A minibinder against a YgjP-like metallopeptidase domain

The starting design was a 73-residue minibinder that laid a three-stranded sheet, a helix and adjoining loops against a YgjP-like metallopeptidase domain-containing protein from unclassified Ignavibacteria. All structures and binding outcomes here came from prediction, and none was measured in an assay.

Target sequence: MKVENRDIKYPRIELRTGQLHFILPMNMQYHPIMDKYEYWITEKKNEINKALKHAEKLKLHSRNQEEVKVLINKLIDEYSSEYSIVVNRIVLRKLISKWGSCSSQGSLTFNKMLTYLRDHHFRYVVFHELIHLIERKHTHKYWSLISEKFPDYKEIENELLSYWFLINKKGKR

Starting binder sequence: QEYDEEDLDPDDLVEALFEQEGLDEDDDENLAAIIQRVTVEDGDEERSFDFAYLFREIDGDPYLVGAGYRVAN

The binder's first strand paired with the target's backbone, Ala33 bonding to target Pro11 and Ile13, and Ile35 to target Ile13 and Leu15. Binder Phe49, Phe51, Tyr53 and Phe55 lay across target helices bearing Tyr37, Trp40, Lys44, Ile48, Trp164 and Phe165. Around the rim, acidic binder residues formed salt bridges with target Lys9, Lys36, Arg93 and Lys98.

1. With E2D+E6D, predicted binding came out about equal to the starting design's. Binder position 2 made no lasting contact with either side chain. In the neighbouring stretch of loop, the shorter Asp6 gave up the salt bridge from Glu6 to target Arg93, which suggested that this pair contributed little.

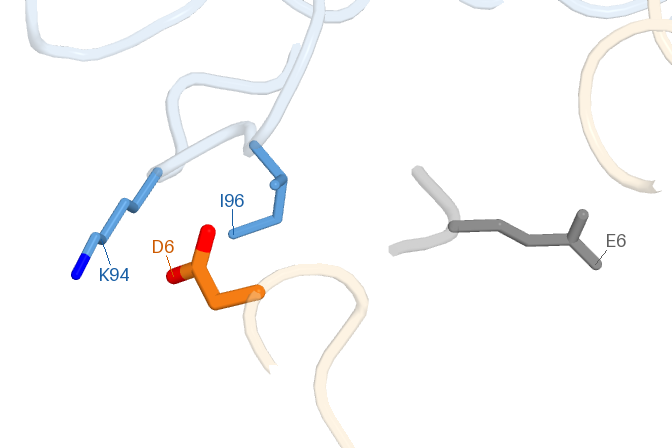
E6D near target Lys94 and Ile96, with the old binder laid onto the new pose, the old side chain gray, the new one orange and target residues blue. Each close-up shows one of several predicted models, with close polar atoms joined by dashes; some don't hold up in repeat predictions, and the text doesn't count them.

2. Against the working design, D9I likely tied on binding. Binder Asp9 had been clear of the target, and isoleucine only grazed target Lys94 and Ile96, probably burying too little surface to matter. Binder Val14 also picked up target Tyr10.

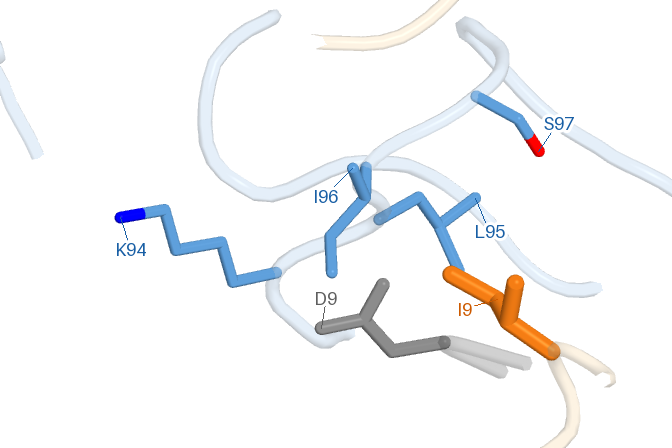
D9I with target Lys94, Leu95, Ile96 and Ser97, the old binder laid onto the new pose.

3. According to the model, Q1H+D26P likely diminished binding. Binder His1 reached target Asn73 and Ile90 and hydrogen-bonded to Asp77, where glutamine had held nothing. However, Pro26 traded a salt bridge with target Lys9 for contact with Tyr10, and binder Glu25 stopped resting against both. Disturbing this acidic loop may have outweighed the gains, though neither substitution was tried alone.

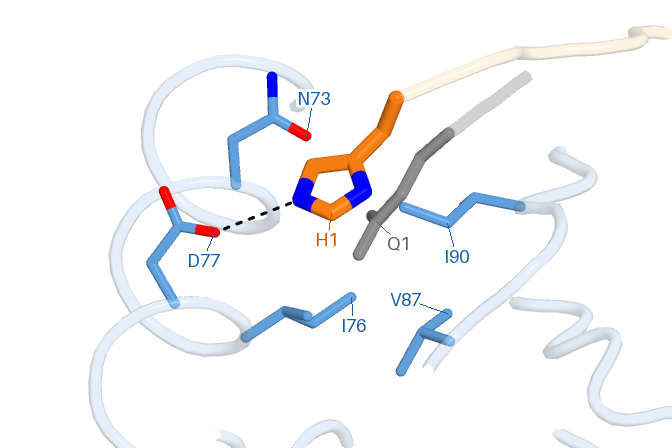
Q1H with target Asn73, Ile76, Asp77, Val87 and Ile90.

4. The T39I substitution enhanced predicted affinity, and this mutant became the working design. Thr39, in the binder's first strand, had no steady partner, whereas Ile39 lay against target Arg16 and made a backbone hydrogen bond with Leu15. The pose shifted, and binder Ile35 now paired with target Pro11 and Ile13, as though the strand had slid along by two residues. Binder Pro10 met target Arg12 and Asp11 met target Lys9, while Asp26 lost its salt bridge. Isoleucine suits a strand and can cover the aliphatic stem of an arginine, which may have favored this register.

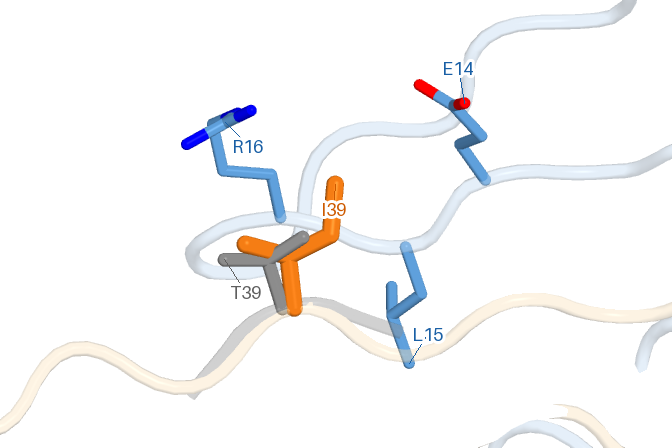
T39I with target Glu14, Leu15 and Arg16, the old binder laid onto the new pose.

5. With Y69P, binding was computed to be weaker than for the working design. Tyr69, in the binder's third strand, had rested on target Leu161 and Trp164, but proline only brushed Ser97 and Trp164. The pose moved, and binder Val71 lost target Asn168. Proline removed both an aromatic ring and a backbone NH, so poorer packing and a distorted strand were both plausible causes.

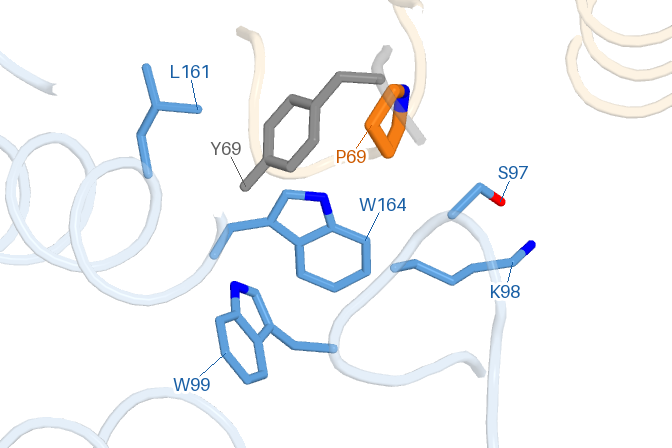
Y69P with target Ser97, Lys98, Trp99, Leu161 and Trp164.

6. Against the working design, E25L+V71P likely lost on binding. Binder Glu25 had made a salt bridge to target Lys9 and a hydrogen bond to Tyr10, and leucine kept only nonpolar contact with the tyrosine. Binder Pro71 retained target Asn168 but lost the valine's contact with Trp164, and the pose shifted. Either the missing carboxylate or the proline in a strand could have been responsible.

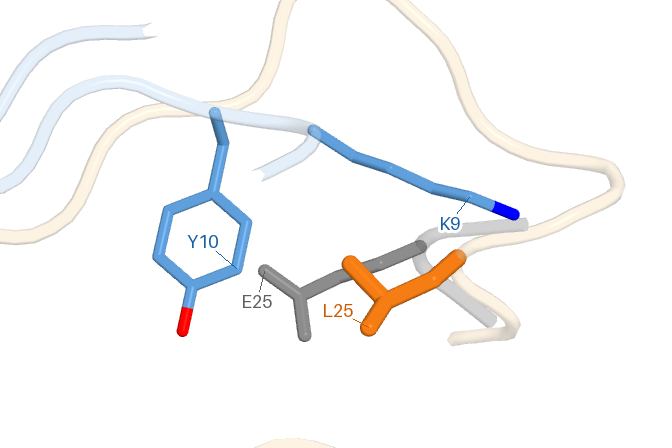
E25L with target Lys9 and Tyr10, the old binder laid onto the new pose.

7. By the model's account, I35T likely had no effect on binding. Binder Thr35 gave up isoleucine's packing against target Tyr10 and Arg12, but preserved the backbone bonds to Pro11 and Ile13 and added a hydrogen bond to the Pro11 backbone. The main chain seemed to do most of the work here, and threonine, also beta-branched, sits comfortably in a strand.

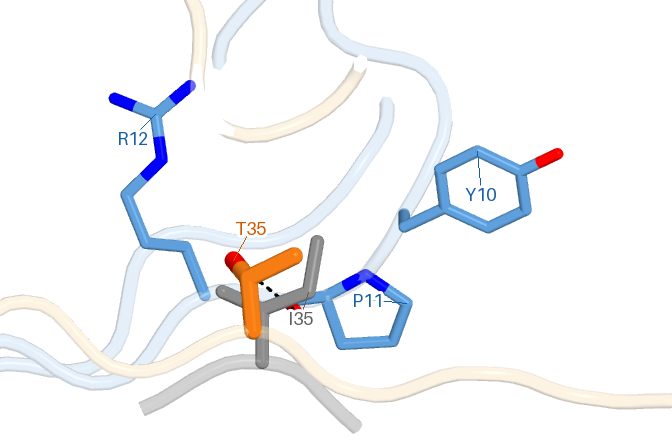
I35T with target Tyr10, Pro11 and Arg12.

8. The R70Y substitution was neutral with respect to predicted affinity. Binder Arg70 had leaned on target Ser97, and tyrosine made only glancing contact with Ile96 and Ser97. Elsewhere, binder Val38 gained target Phe165 while Phe51 lost target Ile48, among other small exchanges. The new ring apparently found little to cover.

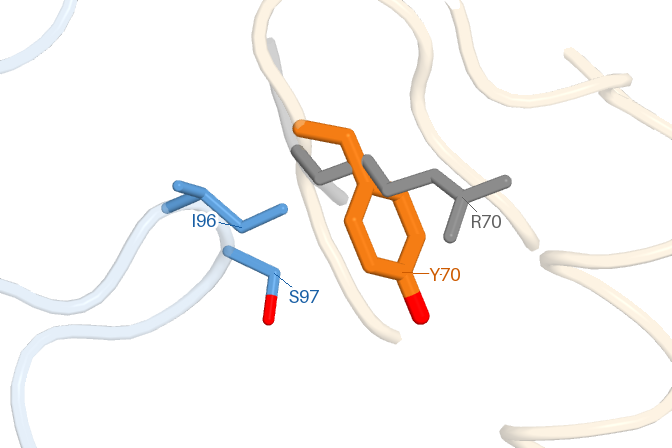
R70Y with target Ile96 and Ser97.

9. With L64Y, modelled binding came out level with the working design's. Both leucine and tyrosine at this position in the binder's third strand sat against target Trp40. The larger side chain recruited no new partner, so an aliphatic contact with the indole appeared sufficient.

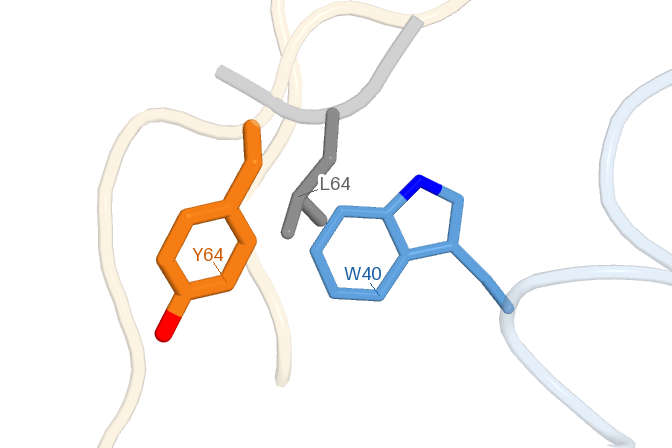
L64Y with target Trp40.

10. Against the working design, Y53F likely lost on binding by a wide margin. Tyr53, in the binder's second strand, had lain along target Lys44, and the mutant could not be placed on the target with confidence. Only a hydroxyl had been removed, and it had shown no hydrogen bond to the target, so the contacts did not explain the size of the loss.

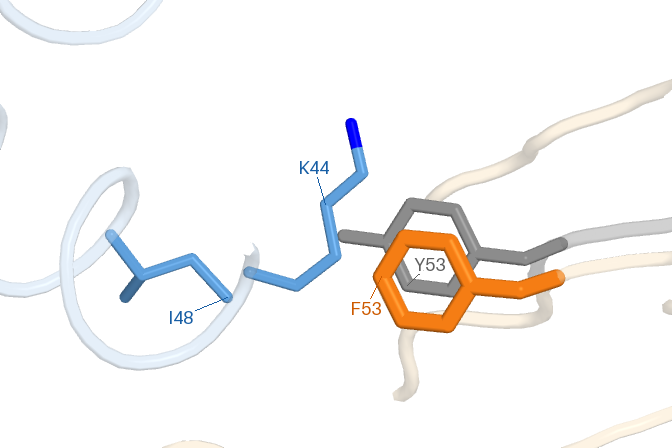
Y53F with target Lys44 and Ile48, the mutant laid onto the earlier design's pose.

11. The model indicated that V14L+A33L likely diminished binding severely. Binder Val14 and Ala33 had both nestled against target Tyr10. Leu14 hardly reached it, while Leu33 contacted Tyr10 and Arg12 and bonded to the backbone of Pro11 and Ile13, as Ala33 had at the start. The pose shifted, and binder Asp11 lost target Lys9 and Tyr10. Extra bulk around the tyrosine may have pushed the strand back toward its original register, though the two leucines could not be judged separately.

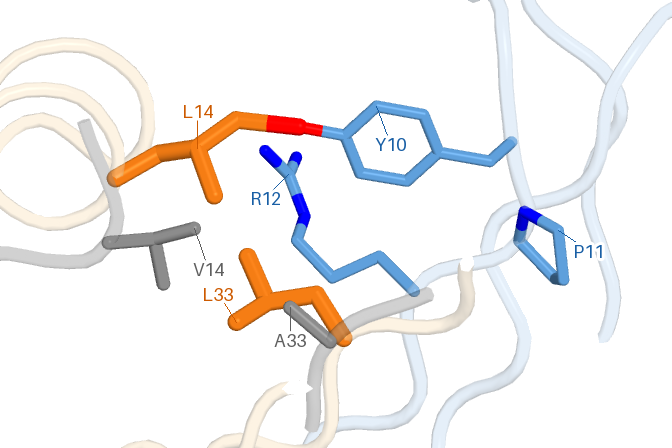
A33L and V14L with target Tyr10, Pro11 and Arg12, the old binder laid onto the new pose.

12. The E57M substitution sharply reduced predicted affinity. Glu57, in the binder's second strand, had formed a salt bridge with target Lys36 and a hydrogen bond with Tyr37. With methionine, no reliable binding arrangement emerged. A thioether cannot stand in for a carboxylate in those interactions, which suggested that they anchored this end of the sheet.

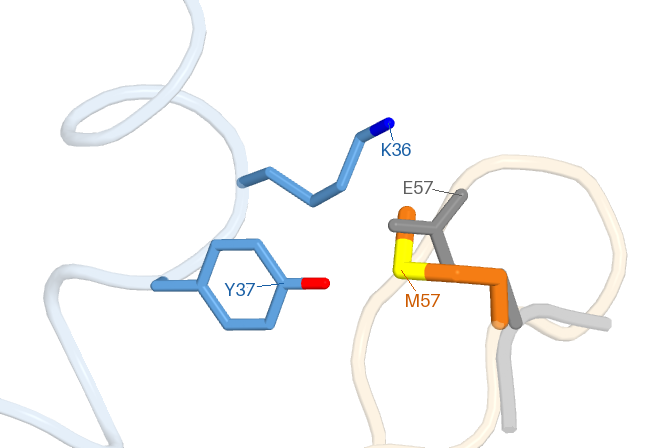
E57M with target Lys36 and Tyr37, the mutant laid onto the earlier design's pose.

13. With Q36M+S48I, predicted binding came out stronger, and this mutant, which retained T39I, became the working design. Binder Gln36 had touched target Ile48, and methionine bridged target Ile13 and Ile48, a greasy patch better matched to it than to an amide. Binder Glu15 also gained contact with target Tyr10. The binder's own position 48 stayed off the target as either serine or isoleucine, but isoleucine could have steadied the second strand, so the gain belonged to the pair.

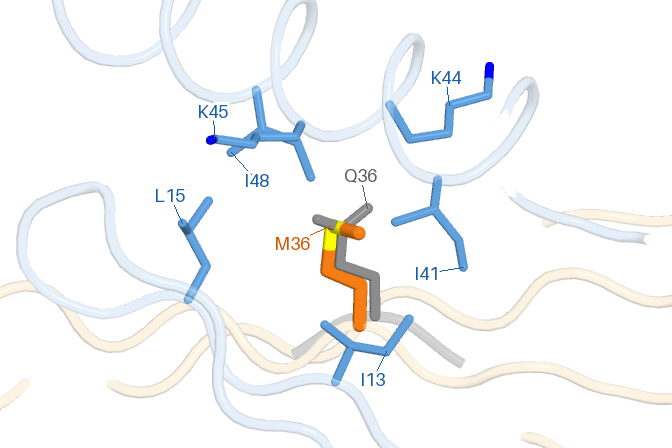
Q36M with target Ile13, Leu15, Ile41, Lys44, Lys45 and Ile48.

14. Against the working design, D7N was a likely tie on binding. Neither aspartate nor asparagine at this binder loop position engaged the target consistently, so the charge seemed dispensable.

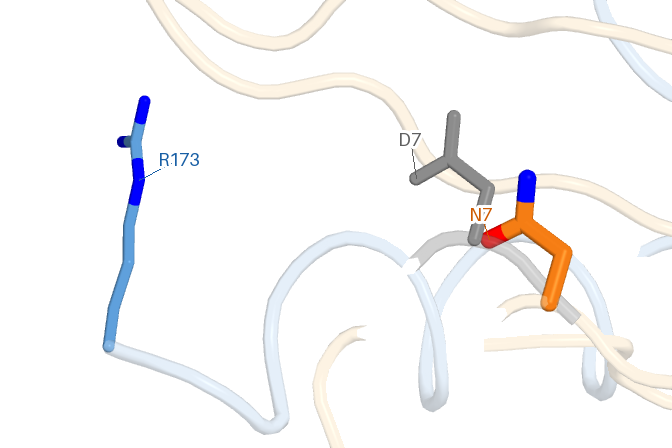
D7N with target Arg173.

15. Going by the model, D7G+I39V likely left binding unchanged. Binder Gly7 stayed off the target, as aspartate had. Binder Val39 reproduced isoleucine's contacts with target Glu14 and Arg16 and its backbone bond to Leu15. Since valine has nearly the shape of the original threonine, nonpolar character probably mattered more here than length.

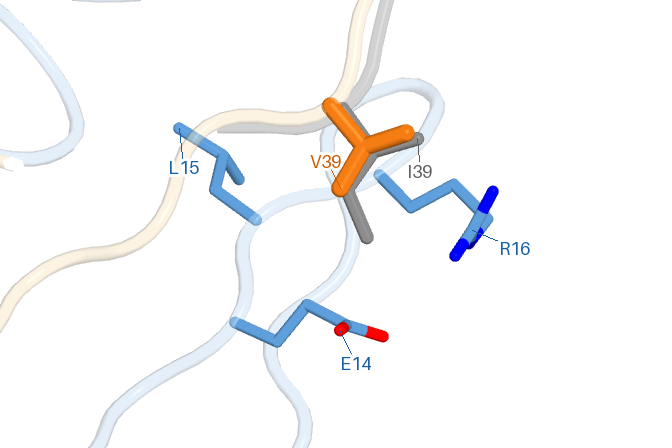
I39V with target Glu14, Leu15 and Arg16.

16. The D11Y substitution was predicted to be neutral for affinity. Asp11, in the binder's helix, had touched target Lys9 and Tyr10 and hydrogen-bonded to the Lys9 backbone. Tyrosine instead lay against target Ile8 and Tyr10 and hydrogen-bonded to Arg12. Binder Pro10 and Glu15 lost some packing, and the gains and losses appeared to cancel.

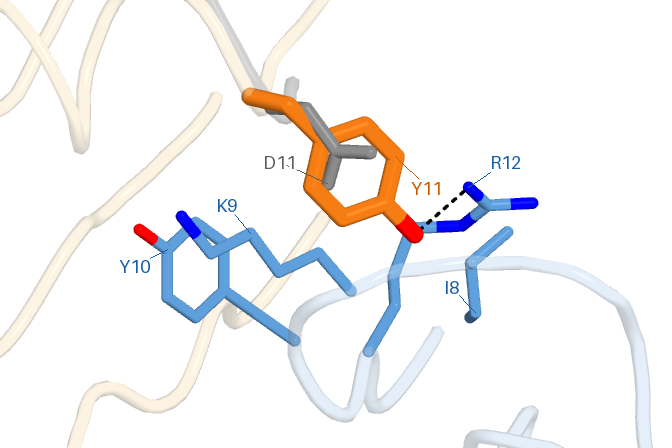
D11Y with target Ile8, Lys9, Tyr10 and Arg12.

17. With I35V, computed binding came out about equal to the working design's. Binder Val35 lost contact with target Tyr10 but kept Arg12 and the backbone pairing with Pro11 and Ile13. As with threonine, a smaller beta-branched residue seemed enough to hold the strand.

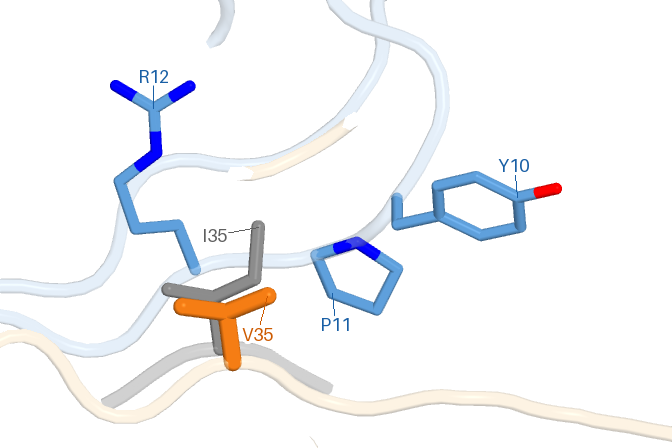
I35V with target Tyr10, Pro11 and Arg12.

The best design overall was mutant 13, carrying Q36M+T39I+S48I. It was predicted to bind far better than the starting design, with a confidently modelled interface.

Final binder sequence: QEYDEEDLDPDDLVEALFEQEGLDEDDDENLAAIIMRVIVEDGDEERIFDFAYLFREIDGDPYLVGAGYRVAN

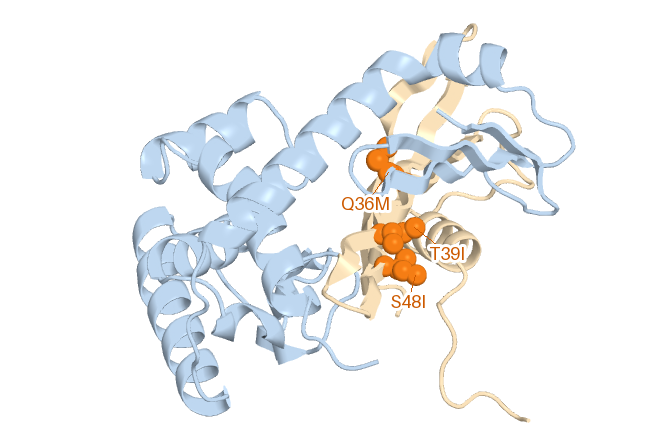
The whole final complex, with the target pale blue, the binder pale orange and the side chains that differ from the start as orange spheres.

For this target, the predictions favored a binder strand paired with the edge running from Pro11 to Leu15, through the backbone of binder positions 35, 37 and 39. Position 35 accepted isoleucine, valine or threonine, while position 39 preferred a nonpolar branched residue beside target Arg16. Methionine at binder position 36, facing target Ile13 and Ile48, was favored in combination with isoleucine at binder position 48.

Over the target's helices, the predictions favored binder Tyr53 against Lys44, Tyr69 against Leu161 and Trp164, and leucine or tyrosine at position 64 against Trp40. Binder Phe49, Phe51 and Phe55 completed this surface but were never varied. A carboxylate was favored at binder position 57, for target Lys36 and Tyr37, and less certainly at position 25, for target Lys9 and Tyr10.

The changes to avoid, on these predictions, were losing the Tyr53 hydroxyl or the Glu57 carboxylate, enlarging binder positions 14 and 33 together around target Tyr10, and putting proline into the third strand or, possibly, the acidic loop. The substitutions tried at binder positions 2, 6, 7, 9, 11 and 70 made little predicted difference.